User: The target is the HPr family phosphocarrier protein from Coprococcus catus: MISAQVTIHTPHGLHLRPAGELAEEALKYRCRVSLAHGDKEISAKSLLGILSLCIRQDTEITVVCDGMDEQEALEGMVQFIEHL

The starting nanobody, numbered sequentially along its chain, is: QVQLQESGGGLVQAGGSLRLSCAASGRTFRNYEIGWFRQAPGTEREFVAAITVYEGRLYYADSVKGRFTISIDKAKNTVYLQMNSLKPEDTAVYYCAAILVTRQIHFIIYWGQGTQVTVSS

The predicted pose of the binder on its target:
């Protein structure tokens, strides 16, 4: 299990469109991919789970990857989020 | 394909309650995420609440947590949103949505027609 912090810079945070794109990226990996913010941790593979975090612009979140391809997943997710 | 029909909207005084229903026809809710969104005039459609049928997890927007409850009757293929302690800020058209992930790893969102909820002060 590995993790990294990233900042969400999209103008309206993780609203429907960027949340959908993020979940589609997470679904490419076999391992568990989670997003954590505050006391919440949800599956990054769940569009509605991501939306429930209510992440606004310039909010730092933690990406957590746990499984066989966790290194590839973390690198891919961080790079994807930085270029949302 | 799935078709969604919302009902239960209306006019209610602040502090009141409404129960919205979303009945699905066509395919069952197997492997769908099901949720409620709302949209007030001049705003983007915003997330309200969701249930994942596969995981059985419940999600709520912070603005409604503790006041709204989502539930599902799988036998009736119907999702409910119990809305308590309503505020004027809850005034919106409420939409039911069913979200499917395709084999090409894309989301398809099926929307209902919407039901108006108006909360007067």
């Amino acid at each position: 299990m590995i993790s990294a912090q990233v900042t969400i810079h999209t103008p309206h945070g993780l609203h429907l469109r960027p949340a959908g794109e993020l979940a589609e990226e997470a679904l490419k990996y076999r391992c568990r991919v989670s997003l954590a913010h505050g006391d919440k941790e949800i599956s990054a593979k769940s569009l509605l789970g991501i939306l429930s975090l209510c992440i606004r612009q310039d909010t730092e979140i933690t990406v957590v990857c746990d499984g066989m391809d966790e290194q590839e997943a973390l690198e891919g997710m961080v790079q994807f989020i930085e270029h949302l | 394909q799935v078709q969604l029909q919302e009902s239960g909207g209306g006019l209610v005084q602040a502090g009141g309650s409404l129960r919205l229903s979303c009945a699905a026809s066509g395919r069952t809710f197997r492997n769908y995420e099901i949720g409620w969104f709302r949209q007030a005039p001049g705003t983007e459609r915003e997330f309200v609440a969701a249930i994942t049928v596969y995981e059985g997890r419940l999600y709520y927007a912070d603005s409604v947590k503790g006041r709204f409850t989502i539930s599902i009757d799988k036998a009736k293929n119907t999702v409910y949103l119990q809305m308590n302690s309503l505020k004027p800020e809850d005034t919106a058209v409420y939409y039911c949505a069913a979200i499917l992930v395709t084999r090409q790893i894309h989301f398809i969102i099926y929307w209902g027609q919407g039901t108006q909820v108006t909360v007067s002060s």

Model: Every structure and binding outcome here is a prediction from modeled complexes, not a measurement.

User: Does Tyr59Lys/Phe107Asn help or hurt?

Model: It hurts predicted binding badly. In the starting design, CDR2's Tyr59 rests on target Ile42, Gly49 and Ser52, while CDR3's Phe107 covers target Gly20, Ala23, Glu24, Leu27 and Leu47. The mutant has no reliable pose. Losing both rings probably costs nonpolar contact, but their effects cannot be separated here.

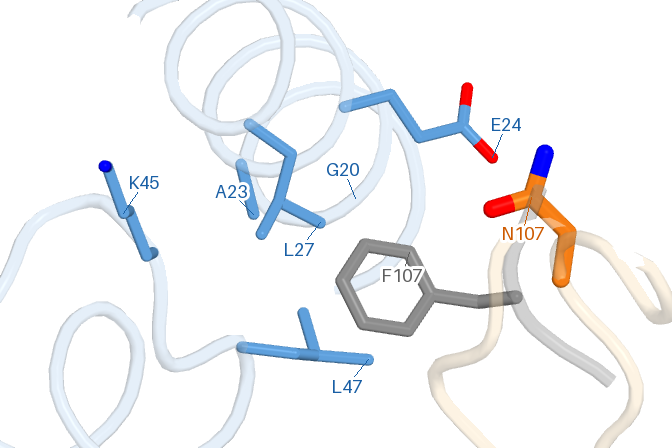
Phe107Asn overlaid on the earlier pose near target Glu24, Leu27 and Leu47, with the old side chain gray, the new one orange and target residues blue. These views use one predicted model apiece and draw its polar contacts as dashes; some don't hold up in repeat predictions, and the text doesn't count them.

User: Does Phe107Asn alone outperform the running best?

Model: No, it is predicted to underperform the starting design, and its placement is again uncertain. Small, polar asparagine is probably a poor cover for the largely nonpolar patch around target Leu27 and Leu47.

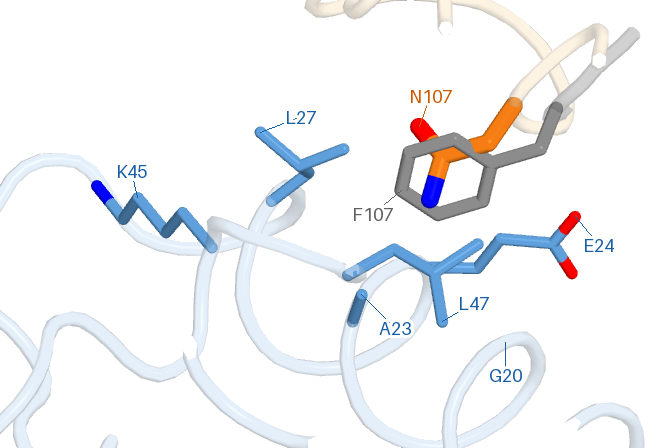
Phe107Asn beside target Gly20, Glu24, Leu27 and Leu47.

User: After Ile109Val, does binding go down?

Model: No, it stays level in the prediction. The shorter CDR3 side chain gives up its contact with target Leu16. Binder Val101 also leaves target Leu27, and binder Glu33 loses a hydrogen bond to target Leu47's backbone. These contacts seem dispensable, but the starting design stays.

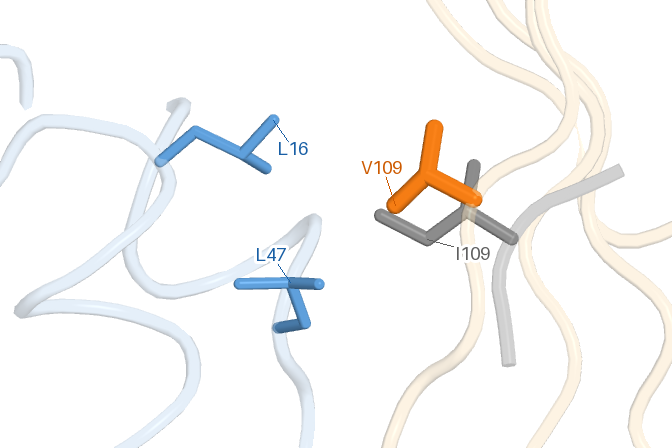
Ile109Val with target Leu16 and Leu47.

User: Does Tyr59Arg/Phe107Leu bind more tightly than the running best?

Model: Yes, it is predicted to bind more tightly and becomes the running best. Binder Arg59 keeps only target Ser52 of the tyrosine's partners. Binder Leu107 retains target Gly20, Glu24 and Leu47, plus the backbone hydrogen bond to Glu24. Binder Ile109 gains target Leu47, while binder Glu33 loses its bond to target Leu48's backbone. Leucine preserves nonpolar character, but the contacts do not explain the gain, and neither mutation can take sole credit.

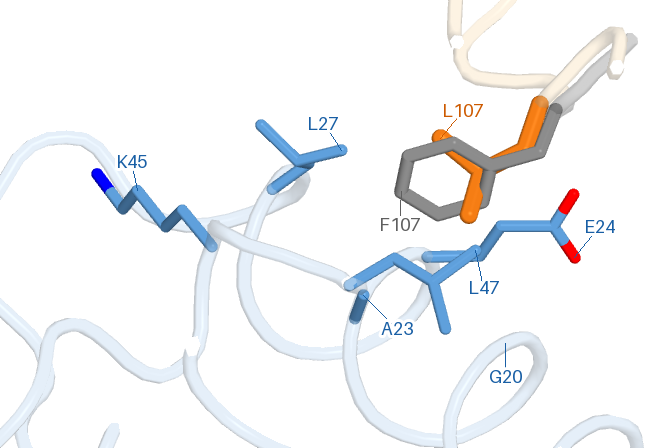
Phe107Leu among target Gly20, Glu24, Leu27 and Leu47.

User: Is binding worse or better with Gly35Val/Leu107Tyr?

Model: Much worse, according to the prediction, with no dependable pose. CDR1's Gly35 only grazes target Leu48, and may leave room that valine would fill. Tyrosine also brings bulk and a hydroxyl to the patch around target Leu47. Either could be responsible.

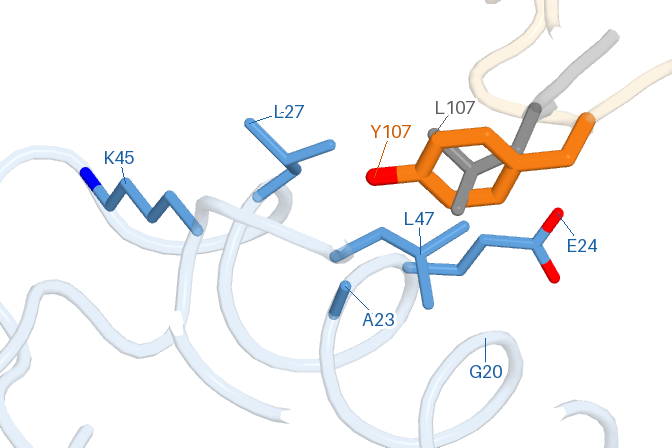
Leu107Tyr near target Gly20, Glu24 and Leu47.

User: Does Ala50Phe/Leu107Phe help or hurt?

Model: It hurts the computed binding severely, and the complex is poorly defined. CDR2's small Ala50 sits against target Leu48, where a ring may not fit. Since the starting design accommodates Phe107, crowding at binder position 50 is the likelier cause, though it is not isolated.

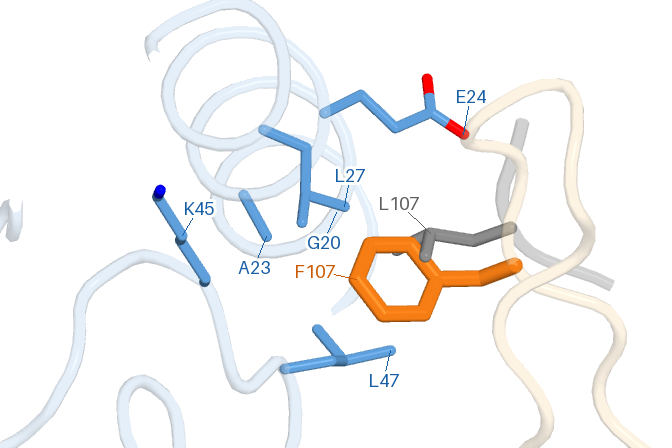
Leu107Phe beside target Glu24, Leu27 and Leu47.

User: Does Ile99Phe outperform the running best?

Model: No, it is predicted to fall far short. CDR3's Ile99 nestles against target Leu47 and Leu48, whereas the mutant finds no convincing position. Both side chains are hydrophobic, so the ring's size and shape are the probable obstacle.

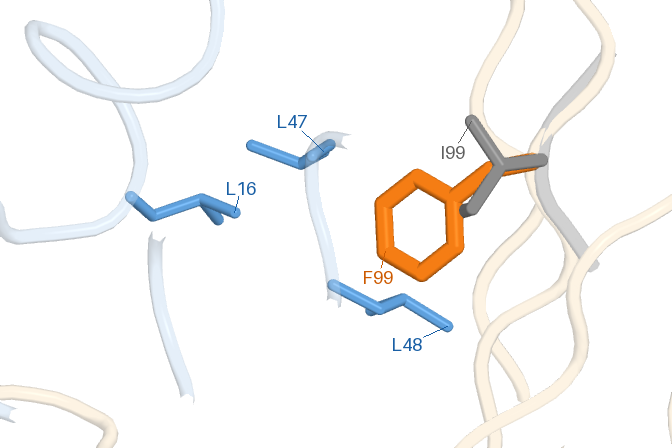
Ile99Phe with target Leu16, Leu47 and Leu48.

User: After Ile105Arg, does binding go down?

Model: No, predicted binding goes up instead, and this becomes the running best. CDR3's Ile105 touches target Glu24 and Leu27. Arginine keeps Leu27 and adds a hydrogen bond to target Lys28's backbone, though it approaches the like-charged target Arg30. Its longer reach may suit this edge of the site.

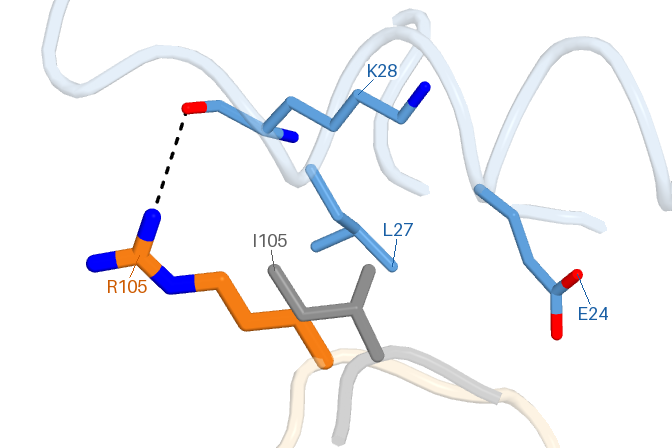
Ile105Arg near target Glu24, Leu27 and Lys28.

User: Does Gly35Phe/Arg59Thr bind more tightly?

Model: No, modeled binding is far weaker, without a trustworthy pose. In the running best, Arg59 lies against target Ile42 and Ser52, and threonine has less reach. Phenylalanine at binder position 35 could crowd target Leu48. Both mutants that enlarge Gly35 fare badly, but each carries a second mutation.

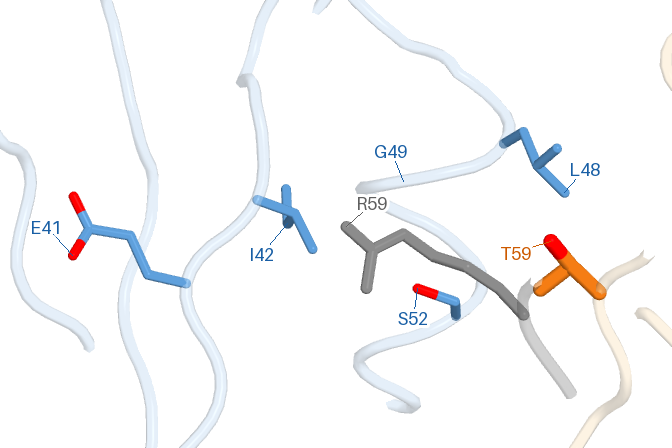
Arg59Thr with target Ile42, Gly49 and Ser52.

User: Is binding worse or better with Leu107Tyr alone?

Model: Far worse in the model. Tyrosine loses target Gly20 but gains Ala23 and Leu27, keeps the Glu24 and Leu47 contacts, and hydrogen-bonds to target Lys45's backbone. Those contacts do not explain the drop. Since phenylalanine fits here in the starting design, burying the hydroxyl may be costly.

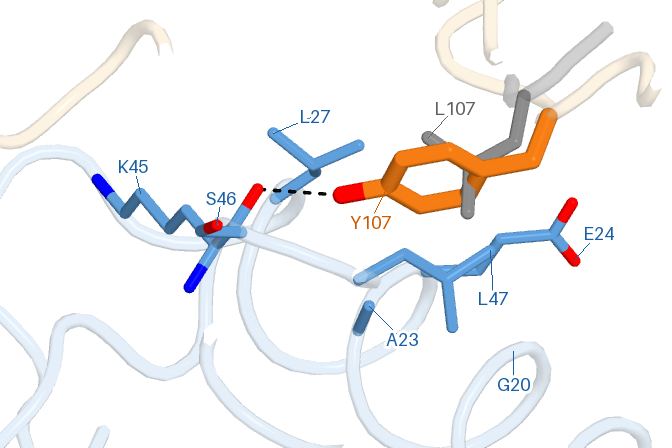
Leu107Tyr among target Ala23, Glu24, Leu27, Lys45 and Leu47.

User: Does Glu33His help or hurt?

Model: It hurts greatly in the prediction. CDR1's Glu33 hydrogen-bonds to target Ser46 and leans on Leu48, while the histidine mutant cannot be placed with confidence. A shorter, largely neutral ring probably cannot reproduce the carboxylate's bonding.

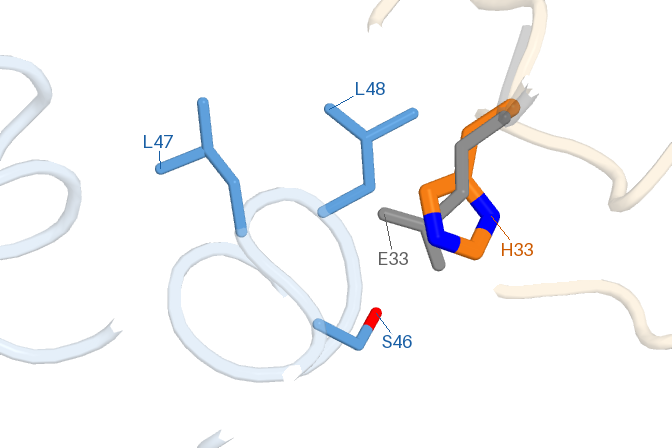
Glu33His overlaid on the earlier pose beside target Ser46, Leu47 and Leu48.

User: Does Tyr54Ala outperform the running best?

Model: No, they are predicted to perform alike. CDR2's Tyr54 touches target Ser43, and alanine makes no lasting contact, so the ring seems to contribute little. The running best keeps Tyr54.

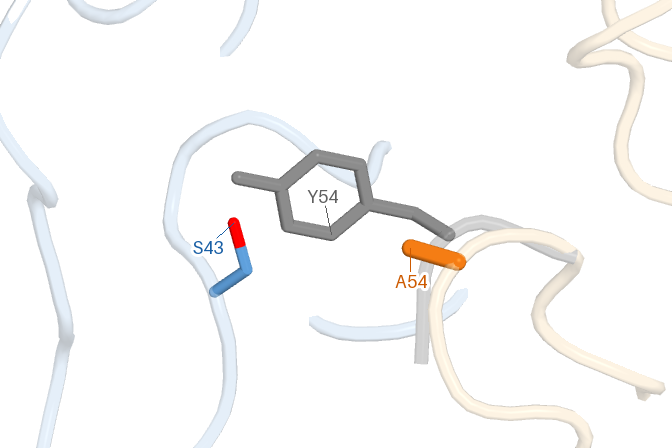
Tyr54Ala near target Ser43.

User: After Arg105Trp, does binding go down?

Model: No, computed binding stays level, and Arg105 is retained. Tryptophan keeps target Leu27, losing both the hydrogen bond to target Lys28's backbone and the like-charge encounter with target Arg30. Binder Tyr54 also picks up target Lys45. These changes may cancel, or a large side chain over Leu27 may be what matters.

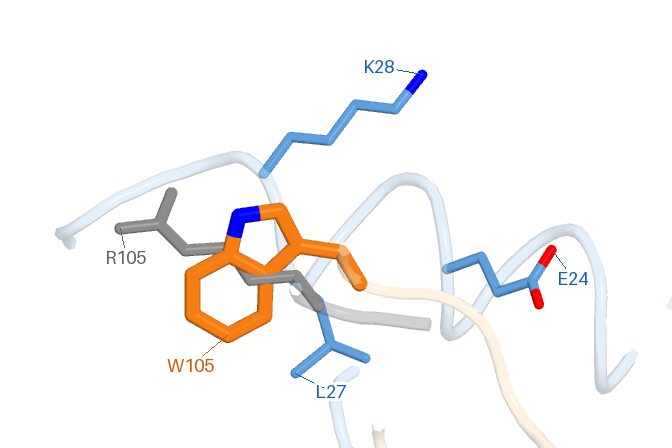
Arg105Trp with target Glu24, Leu27 and Lys28.

User: Does Glu33Gln bind more tightly?

Model: No, it is expected to bind more weakly. Glutamine still touches target Leu48 but loses Ser46, hydrogen bond included, and a new contact between binder Arg59 and target Gly49 does not compensate. Glutamine is nearly glutamate's size, so this result, like histidine's, points to the carboxylate.

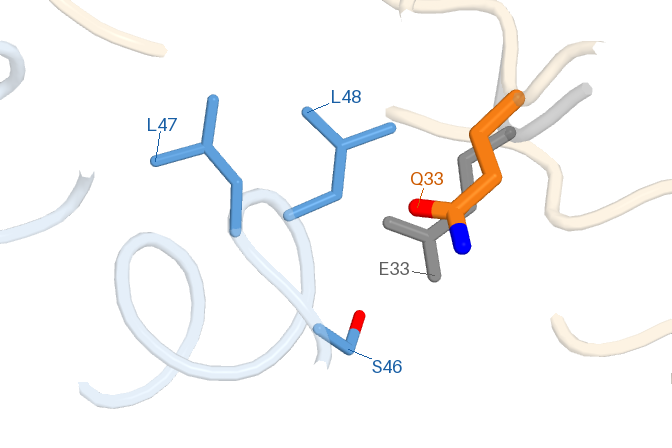
Glu33Gln beside target Ser46, Leu47 and Leu48.

User: Is binding worse or better with Thr52Phe?

Model: Better, by prediction, making this the running best. Both CDR2 side chains touch target Leu48, but the ring probably covers it more fully. Binder Leu107 also gains contact with target Leu27.

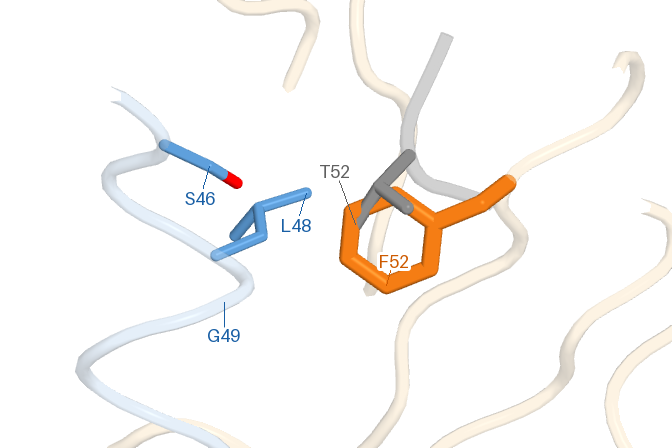
Thr52Phe near target Ser46, Leu48 and Gly49.

User: Does Arg59Thr/His106Ile help or hurt?

Model: It hurts predicted binding, so the running best stands. Binder Thr59 still touches target Ser52. CDR3's His106 brushes target Glu24, whereas isoleucine has no stable partner, and neighboring Leu107 loses its contact and backbone hydrogen bond with Glu24. The loop may shift, but neither mutation is tested alone.

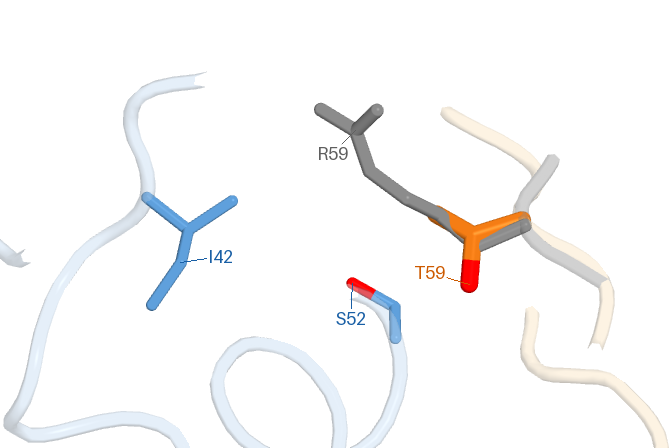
Arg59Thr with target Ile42 and Ser52.

User: Which design is best overall?

Model: The one carrying Thr52Phe/Tyr59Arg/Ile105Arg/Phe107Leu, predicted to bind far better than the start and with a confidently modeled interface: QVQLQESGGGLVQAGGSLRLSCAASGRTFRNYEIGWFRQAPGTEREFVAAIFVYEGRLRYADSVKGRFTISIDKAKNTVYLQMNSLKPEDTAVYYCAAILVTRQRHLIIYWGQGTQVTVSS

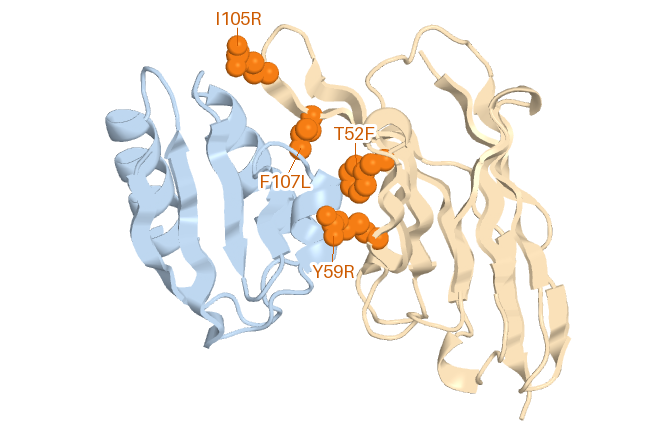
The final complex, with the target pale blue, the binder pale orange and side chains that differ from the start as orange spheres.

User: What does this target want from a binder?

Model: The predictions favor a fitted hydrophobic surround for target Leu48, supplied by binder Phe37, Phe47, Ala50, Phe52 and Ile99, with the two framework phenylalanines also covering target Leu51. Beside it, they favor glutamate at binder position 33, hydrogen-bonded to target Ser46.

At binder position 107, they favor a nonpolar side chain such as leucine against target Gly20, Leu27 and Leu47, with its backbone bonded to target Glu24. Position 105 takes arginine or tryptophan over target Leu27. Arg59 near target Ser52 is worth keeping, though its own contribution is unresolved, while binder positions 54 and 109 tolerate smaller residues.

The predictions argue against asparagine or tyrosine at binder position 107, histidine or glutamine at 33, and phenylalanine at 99. Added bulk at 35 or 50 also looks risky, although that evidence comes only from paired mutations.